# Side-chain swaps in a minibinder against Omp10

Let's begin with the surface our binder covers. It belongs to Omp10, an outer membrane lipoprotein from Rhizobiaceae, and it consists mostly of loops, with a few strand residues alongside. One loop presents an asparagine, another offers backbone for hydrogen bonding, and a third carries a leucine next to a lysine. The strands add leucines of their own.

Here is the target: MKIKTSILLLATAAALSACQSSPGPRPLPTIASAPTVDGTWSDPNGLISTFSAGKFDTRTTDGSNAILASGTYVTQPNGVVEISLFSNLKKTTSRVNCRLAGTSQLNCTADSGTQFSLARRG

And here is the starting design, a 92-residue minibinder: DYINELRNKYPLFKGSEVSLKRLADNVFLLIVDKDGKETSLLFRADLEGKRMVGFKVLDVNPDTYDYFKKLEGDKEFIRLLRLMYEELKKPQ

Predicted structure:
Amino acid sequence: MKIKTSILLLATAAALSACQSSPGPRPLPTIASAPTVDGTWSDPNGLISTFSAGKFDTRTTDGSNAILASGTYVTQPNGVVEISLFSNLKKTTSRVNCRLAGTSQLNCTADSGTQFSLARRG
Amino acid sequence: DYINELRNKYPLFKGSEVSLKRLADNVFLLIVDKDGKETSLLFRADLEGKRMVGFKVLDVNPDTYDYFKKLEGDKEFIRLLRLMYEELKKPQ
């Protein structure tokens, strides 16, 4: 379902006359209509992270596309994306918990307490 | 020779071969090789314009985090790291 996300927030207008909100002929009980973390994301340092099918990686942008970190993720019912991240440099696994802010920003906290954000690249 | 300064002032670097690689706009890998044993520092460069004015530790191998974290405030280490950064930018 394509989300009219910004408009949904503005639906506070009492003019509900157009609330035939997309009945589409077929409401899907299986639709989790929340945007997903899947896709490609950049950080402010120029690294690129990709989330797809429960798998995560972070790669260099020097042309080699070398993997700096990889792992898995699960989106919990409360919307928190729990990432099990393996550092190729450190050779250890750590956890990062993220939450979408809108559709284009991912706000993350590492188990060290460090906070950072990713921006959707496309 | 800033590499010799690095080796003389910082024990981790004594007797090492040192190299710097750029992995992204602001992400670098410093490699310290001592008789085949590597210590690696992944760091973000703090830039003002094109000049490195500091850095932040992103990751290390082996665990030398406390060592390099303290160097974030070491002006002489930052100066030497900046010289390596400037050399990396030159065509050769």

All the structures and binding effects we discuss are computed, not measured, and may be mistaken.

At the start, binder residues L23 and A24 lie against the target around T60 and L47, while binder N26, V27 and R44 gather around target N45. Binder S40, D59 and N61 meet the target loop carrying L89 and K90. We compare each variant with the best design so far, which we call the baseline.

## V27W

We start in the binder's second strand with V27W, which ranks far lower than the starting design. The valine rests against target N45 and L47, whereas the tryptophan variant has no reliable placement on the target. The likely reading is that a space suited to a small branched side chain cannot take an indole ring.

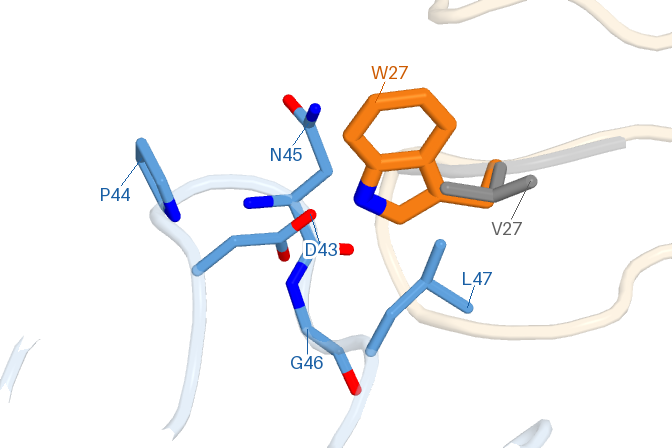
V27W laid onto the earlier pose near target N45, G46 and L47, with the old side chain in gray, the new one in orange and target residues in blue. Dashes in these pictures mark polar contacts in a single prediction; the text counts only contacts that most of the models share.

## N26D

Next door, in a binder loop, N26D is predicted to bind worse. The asparagine leans on target N45, and their backbones share a hydrogen bond. With aspartate, the binder's position becomes uncertain. Since the two side chains have almost the same shape, suspicion falls on the new negative charge.

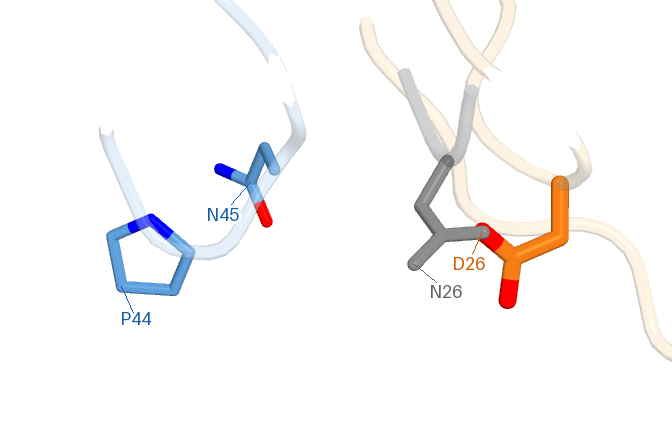
N26D beside target P44 and N45.

## V60M and N61M

Now two swaps together, V60M and N61M, and the ranking hardly moves. Binder position 60, in the fourth strand, only grazes target L89 and K90 with either side chain. In the following loop, N61 lies against both and hydrogen-bonds to the L89 backbone, while methionine merely brushes L89. Those asparagine contacts appear dispensable, although one swap could be masking the other. We keep neither.

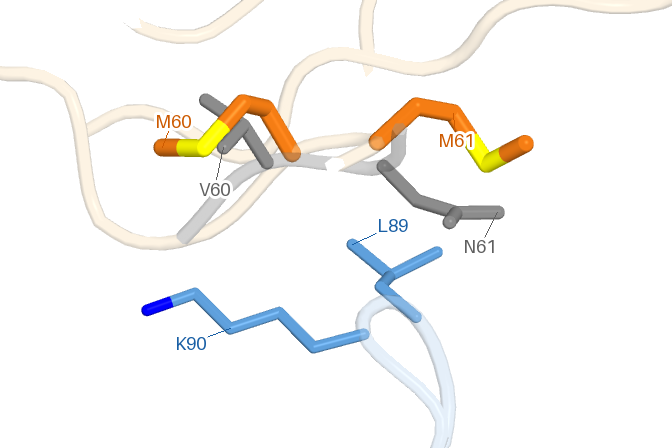
V60M and N61M with target L89 and K90.

## R44K

R44K, in the binder's third strand, makes a much poorer predicted binder. Arginine sits against target N45, and with lysine no dependable complex emerges. Both are positive, so charge alone cannot be the explanation. Perhaps the flat guanidinium group offers a packing surface that lysine's amine cannot.

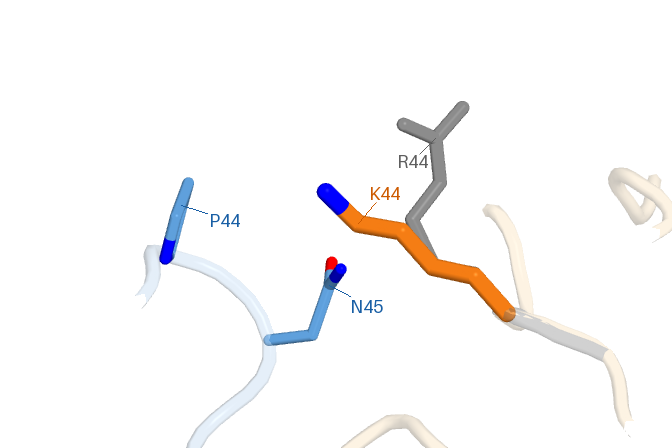
R44K superimposed on the earlier pose, next to target P44 and N45.

## D59W

In the fourth strand, D59W underperforms badly in silico. The binder's aspartate hydrogen-bonds to target S87, nestles against L89 and K90, and forms a salt bridge with that lysine. The tryptophan variant cannot be placed with any certainty. A small carboxylate plausibly suits this loop's hydroxyl and amine in a way that a large neutral ring does not.

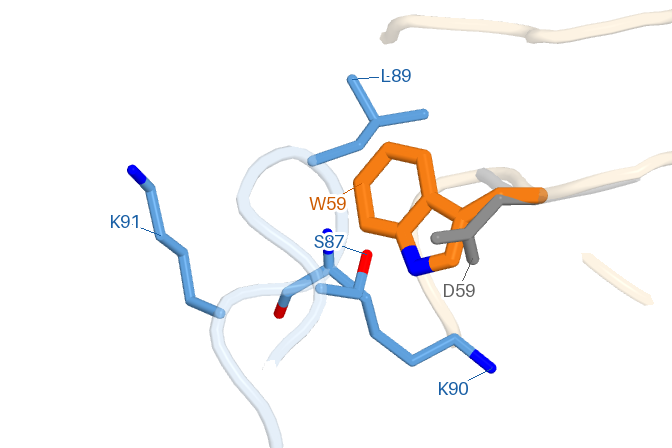
D59W laid onto the earlier pose, among target S87, L89, K90 and K91.

## N26L

Back in the binder loop, N26L is superior by the score. Like asparagine, leucine touches target N45 and makes the backbone hydrogen bond, which needs no polar side chain. It may simply pack more comfortably there, though the contacts do not show why. Elsewhere, binder N61 gives up its bond to the target L89 backbone and its contact with K90. N26L goes into the baseline.

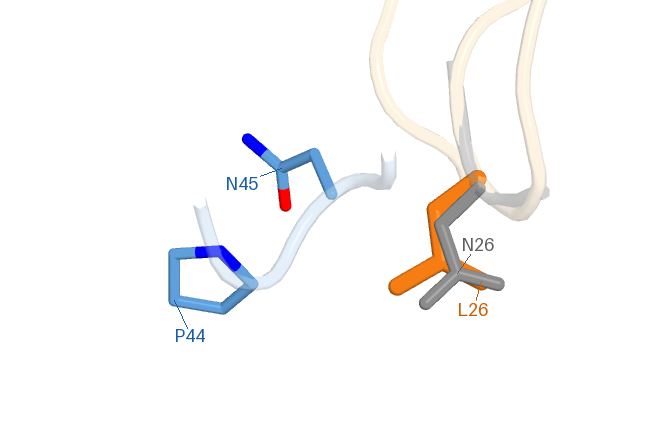
N26L alongside target P44 and N45.

## D25K

One position earlier in that loop, D25K is predicted to bind better. Both aspartate and lysine only skim target N45, G46 and T61. The visible change is remote, as binder N61 regains its hydrogen bond to the target L89 backbone. Recalling N26D, we might infer that negative charge is unwelcome in this loop, but no local contact establishes that. The baseline now carries D25K and N26L.

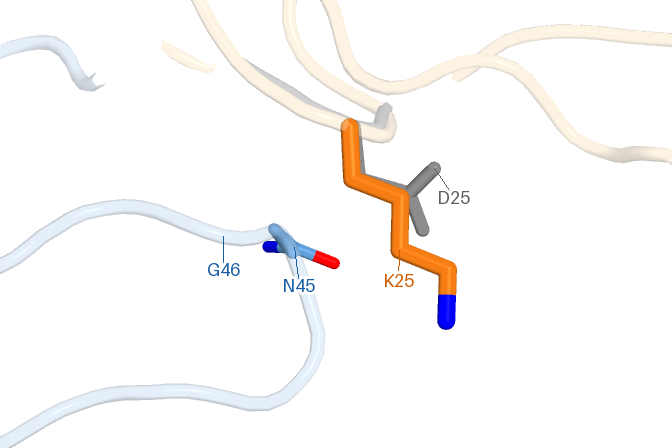
D25K near target N45 and G46.

## V60L

V60L, in the fourth strand, ranks lower. In the current baseline, binder V60 makes a backbone-to-backbone hydrogen bond with target K90. Leucine loses it and has only glancing contact with L89 and K90. Valine favors strand geometry and may help align that backbone. The earlier methionine was tolerated, but it came with a second swap, in a design that had no such bond to lose.

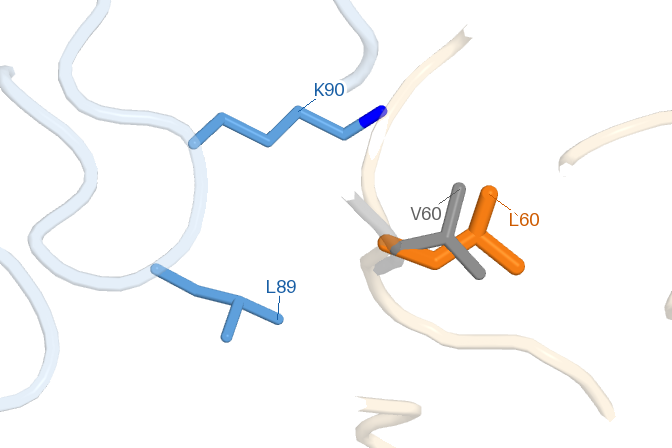
V60L by target L89 and K90, with the old binder laid onto the new pose.

## L23I

Moving to the first strand, L23I is far inferior by the score. The binder's leucine touches target T60 and pairs its backbone with T61 and D62. Isoleucine keeps all of this, adding contact with target L68 and further hydrogen bonding to T61, while binder K21 gains a salt bridge to target D62. So the contacts do not explain the result. Notice that a richer-looking interface need not rank higher.

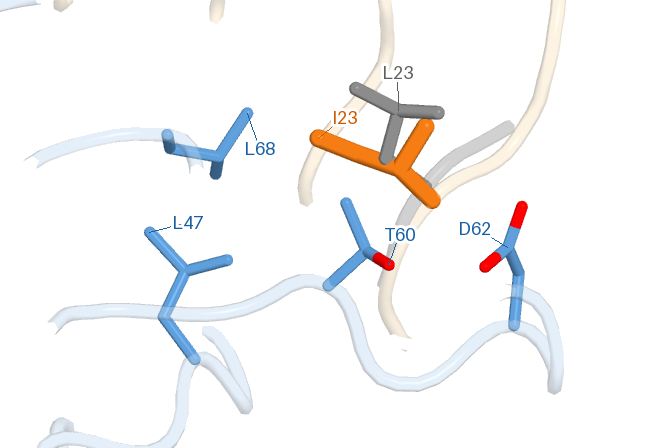
L23I with target L47, T60, D62 and L68.

## L26I

The same exchange in the loop, L26I, gives a poorer predicted binder. Isoleucine still touches target N45, but the backbone hydrogen bond disappears, and binder S40 loses contact with target L89. Isoleucine branches right beside the backbone, which may hinder the loop conformation that the bond requires.

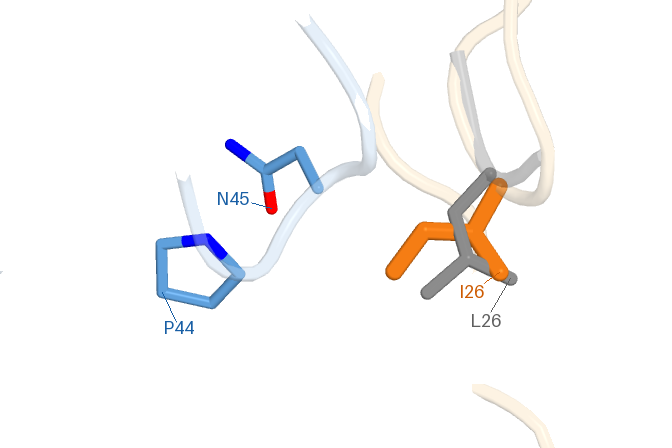
L26I next to target P44 and N45.

## L23T and L42I

Pairing L23T in the first strand with L42I in the third, we get a variant predicted to bind much worse. In the baseline, binder L23 meets target T60 and bonds to the backbone of T61 and D62, while binder L42 rests on target L68. After the swaps, the model settles on no trustworthy arrangement. Both introduce branching near the backbone, and threonine also removes hydrophobic surface. That echoes L23I, but we cannot divide the blame here.

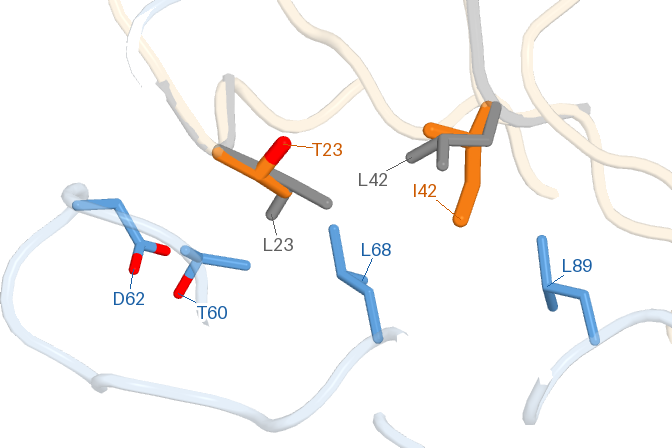
L23T and L42I placed on the earlier pose, with target T60, D62, L68 and L89.

## L26Y

With L26Y, the loop receives an aromatic ring, and the variant underperforms the baseline in silico. Tyrosine preserves both the packing and the backbone bond with target N45, so the contacts leave the drop unexplained. Across this binder position, leucine comes out ahead of asparagine, aspartate, isoleucine and tyrosine, suggesting that shape matters along with hydrophobicity.

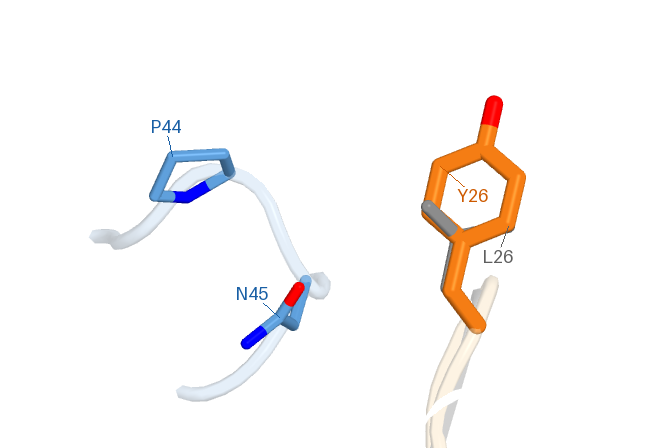
L26Y beside target P44 and N45.

## S40K and Y65E

This variant combines S40K in the third strand with Y65E in the second helix, and it ranks higher. Binder K40 lies against target L89, as the serine did, and has a longer hydrocarbon stem to offer. Binder Y65 has no consistent contact with the target, but glutamate forms a salt bridge with K90.

The rest of the interface adjusts too. Binder K25 gains a backbone bond with target N45, and binder D59 gains hydrogen bonds to the backbone of L89 and K90, while binder N61 loses its bond to L89. The salt bridge is a tempting explanation, but neither swap is tested alone. Both join the baseline.

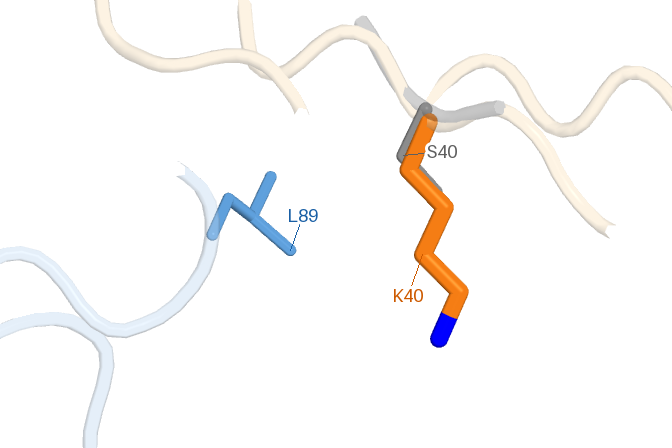
S40K with target L89.

## K50D

K50D reverses a charge in another binder loop and comes out about level by the score. Neither side chain makes lasting contact with the target, which probably explains the indifference. The baseline keeps its lysine.

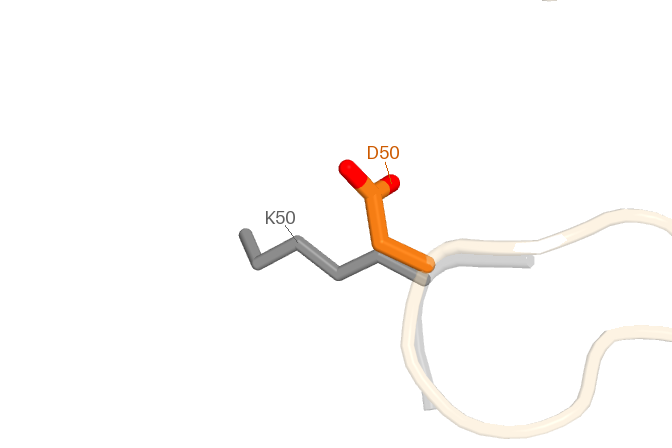
K50D, with no target residue close enough to be drawn.

## D59Y

Returning to the fourth strand, D59Y ranks far lower. In this baseline, the binder's aspartate hydrogen-bonds to target S87 and the backbone of L89 and K90. Tyrosine lies against L89 and K90 without those bonds, and the whole binder shifts. Binder L42 slides from target L68 to L89, binder K40 leaves L89, and binder V60 loses its backbone bond with K90. As with tryptophan, aromatic bulk seems a poor substitute for a compact hydrogen-bond acceptor.

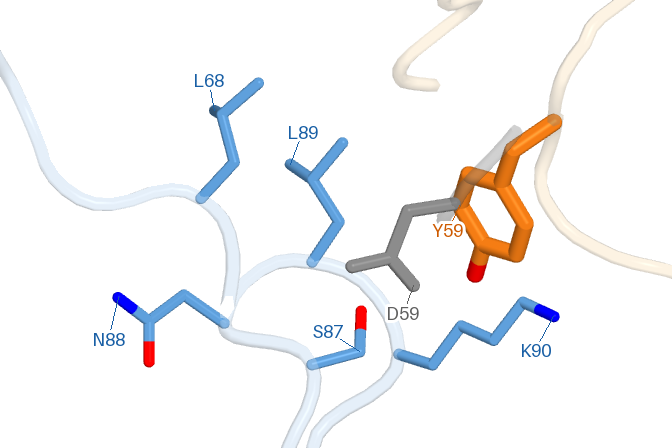
D59Y among target L68, S87, N88, L89 and K90.

## P62D

In the loop after that strand, P62D is predicted to bind about as well as the baseline. Proline rests against target K90, whereas aspartate scarcely reaches it. Binder D59 trades its bonds to the L89 and K90 backbone for packing and a salt bridge with K90. The backbone of binder V60 gains a hydrogen bond to K90, and binder K25 loses its bond to target N45. The gains and losses may roughly cancel, and the proline stays.

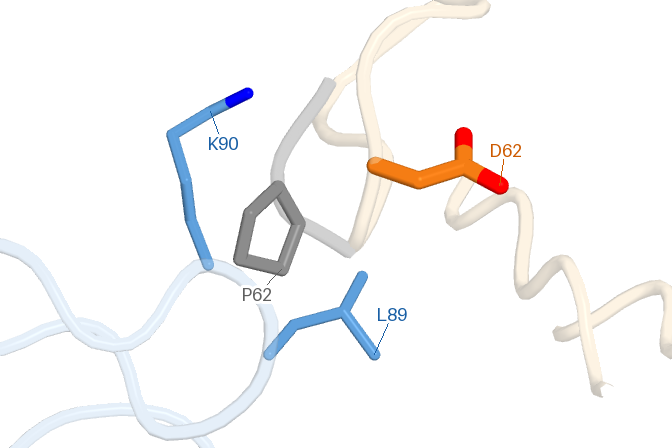
P62D near target L89 and K90.

## D25K, N26L, S40K and Y65E together

The best design of the series carries these four swaps. It is predicted to bind far better than the start, and its interface is modelled with confidence.

Here is its sequence: DYINELRNKYPLFKGSEVSLKRLAKLVFLLIVDKDGKETKLLFRADLEGKRMVGFKVLDVNPDTEDYFKKLEGDKEFIRLLRLMYEELKKPQ

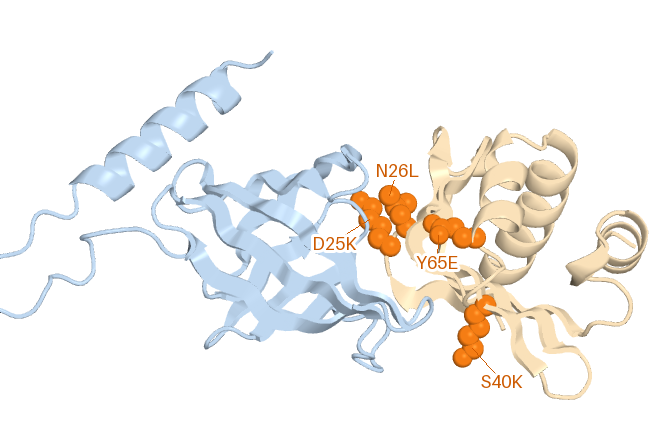
The whole final complex, with the target in pale blue, the binder in pale orange and side chains that differ from the start as orange spheres.

So what does Omp10 want from a binder? Around target N45 and L47, the predictions favor a compact valine at binder position 27, arginine at 44, and a loop with lysine at 25 and leucine at 26 whose backbone bonds to N45. Near target T60 and L68, they favor leucine at binder position 23, with its backbone paired to T61 and D62. Leucine at 42 covers L68, though it is never varied alone.

At the target's S87 to K90 stretch, they favor aspartate at binder position 59 for hydrogen bonding and valine at 60, supported by lysine at 40 and glutamate at 65 as a pair. Binder positions 50, 61 and 62 look more forgiving.

The predictions argue against large aromatics at binder positions 26, 27 and 59, aspartate at 25 or 26, and branching beside the backbone at 23 or 26. They also warn against assuming that a conservative swap is safe, since R44K and L23I each carry a large predicted cost.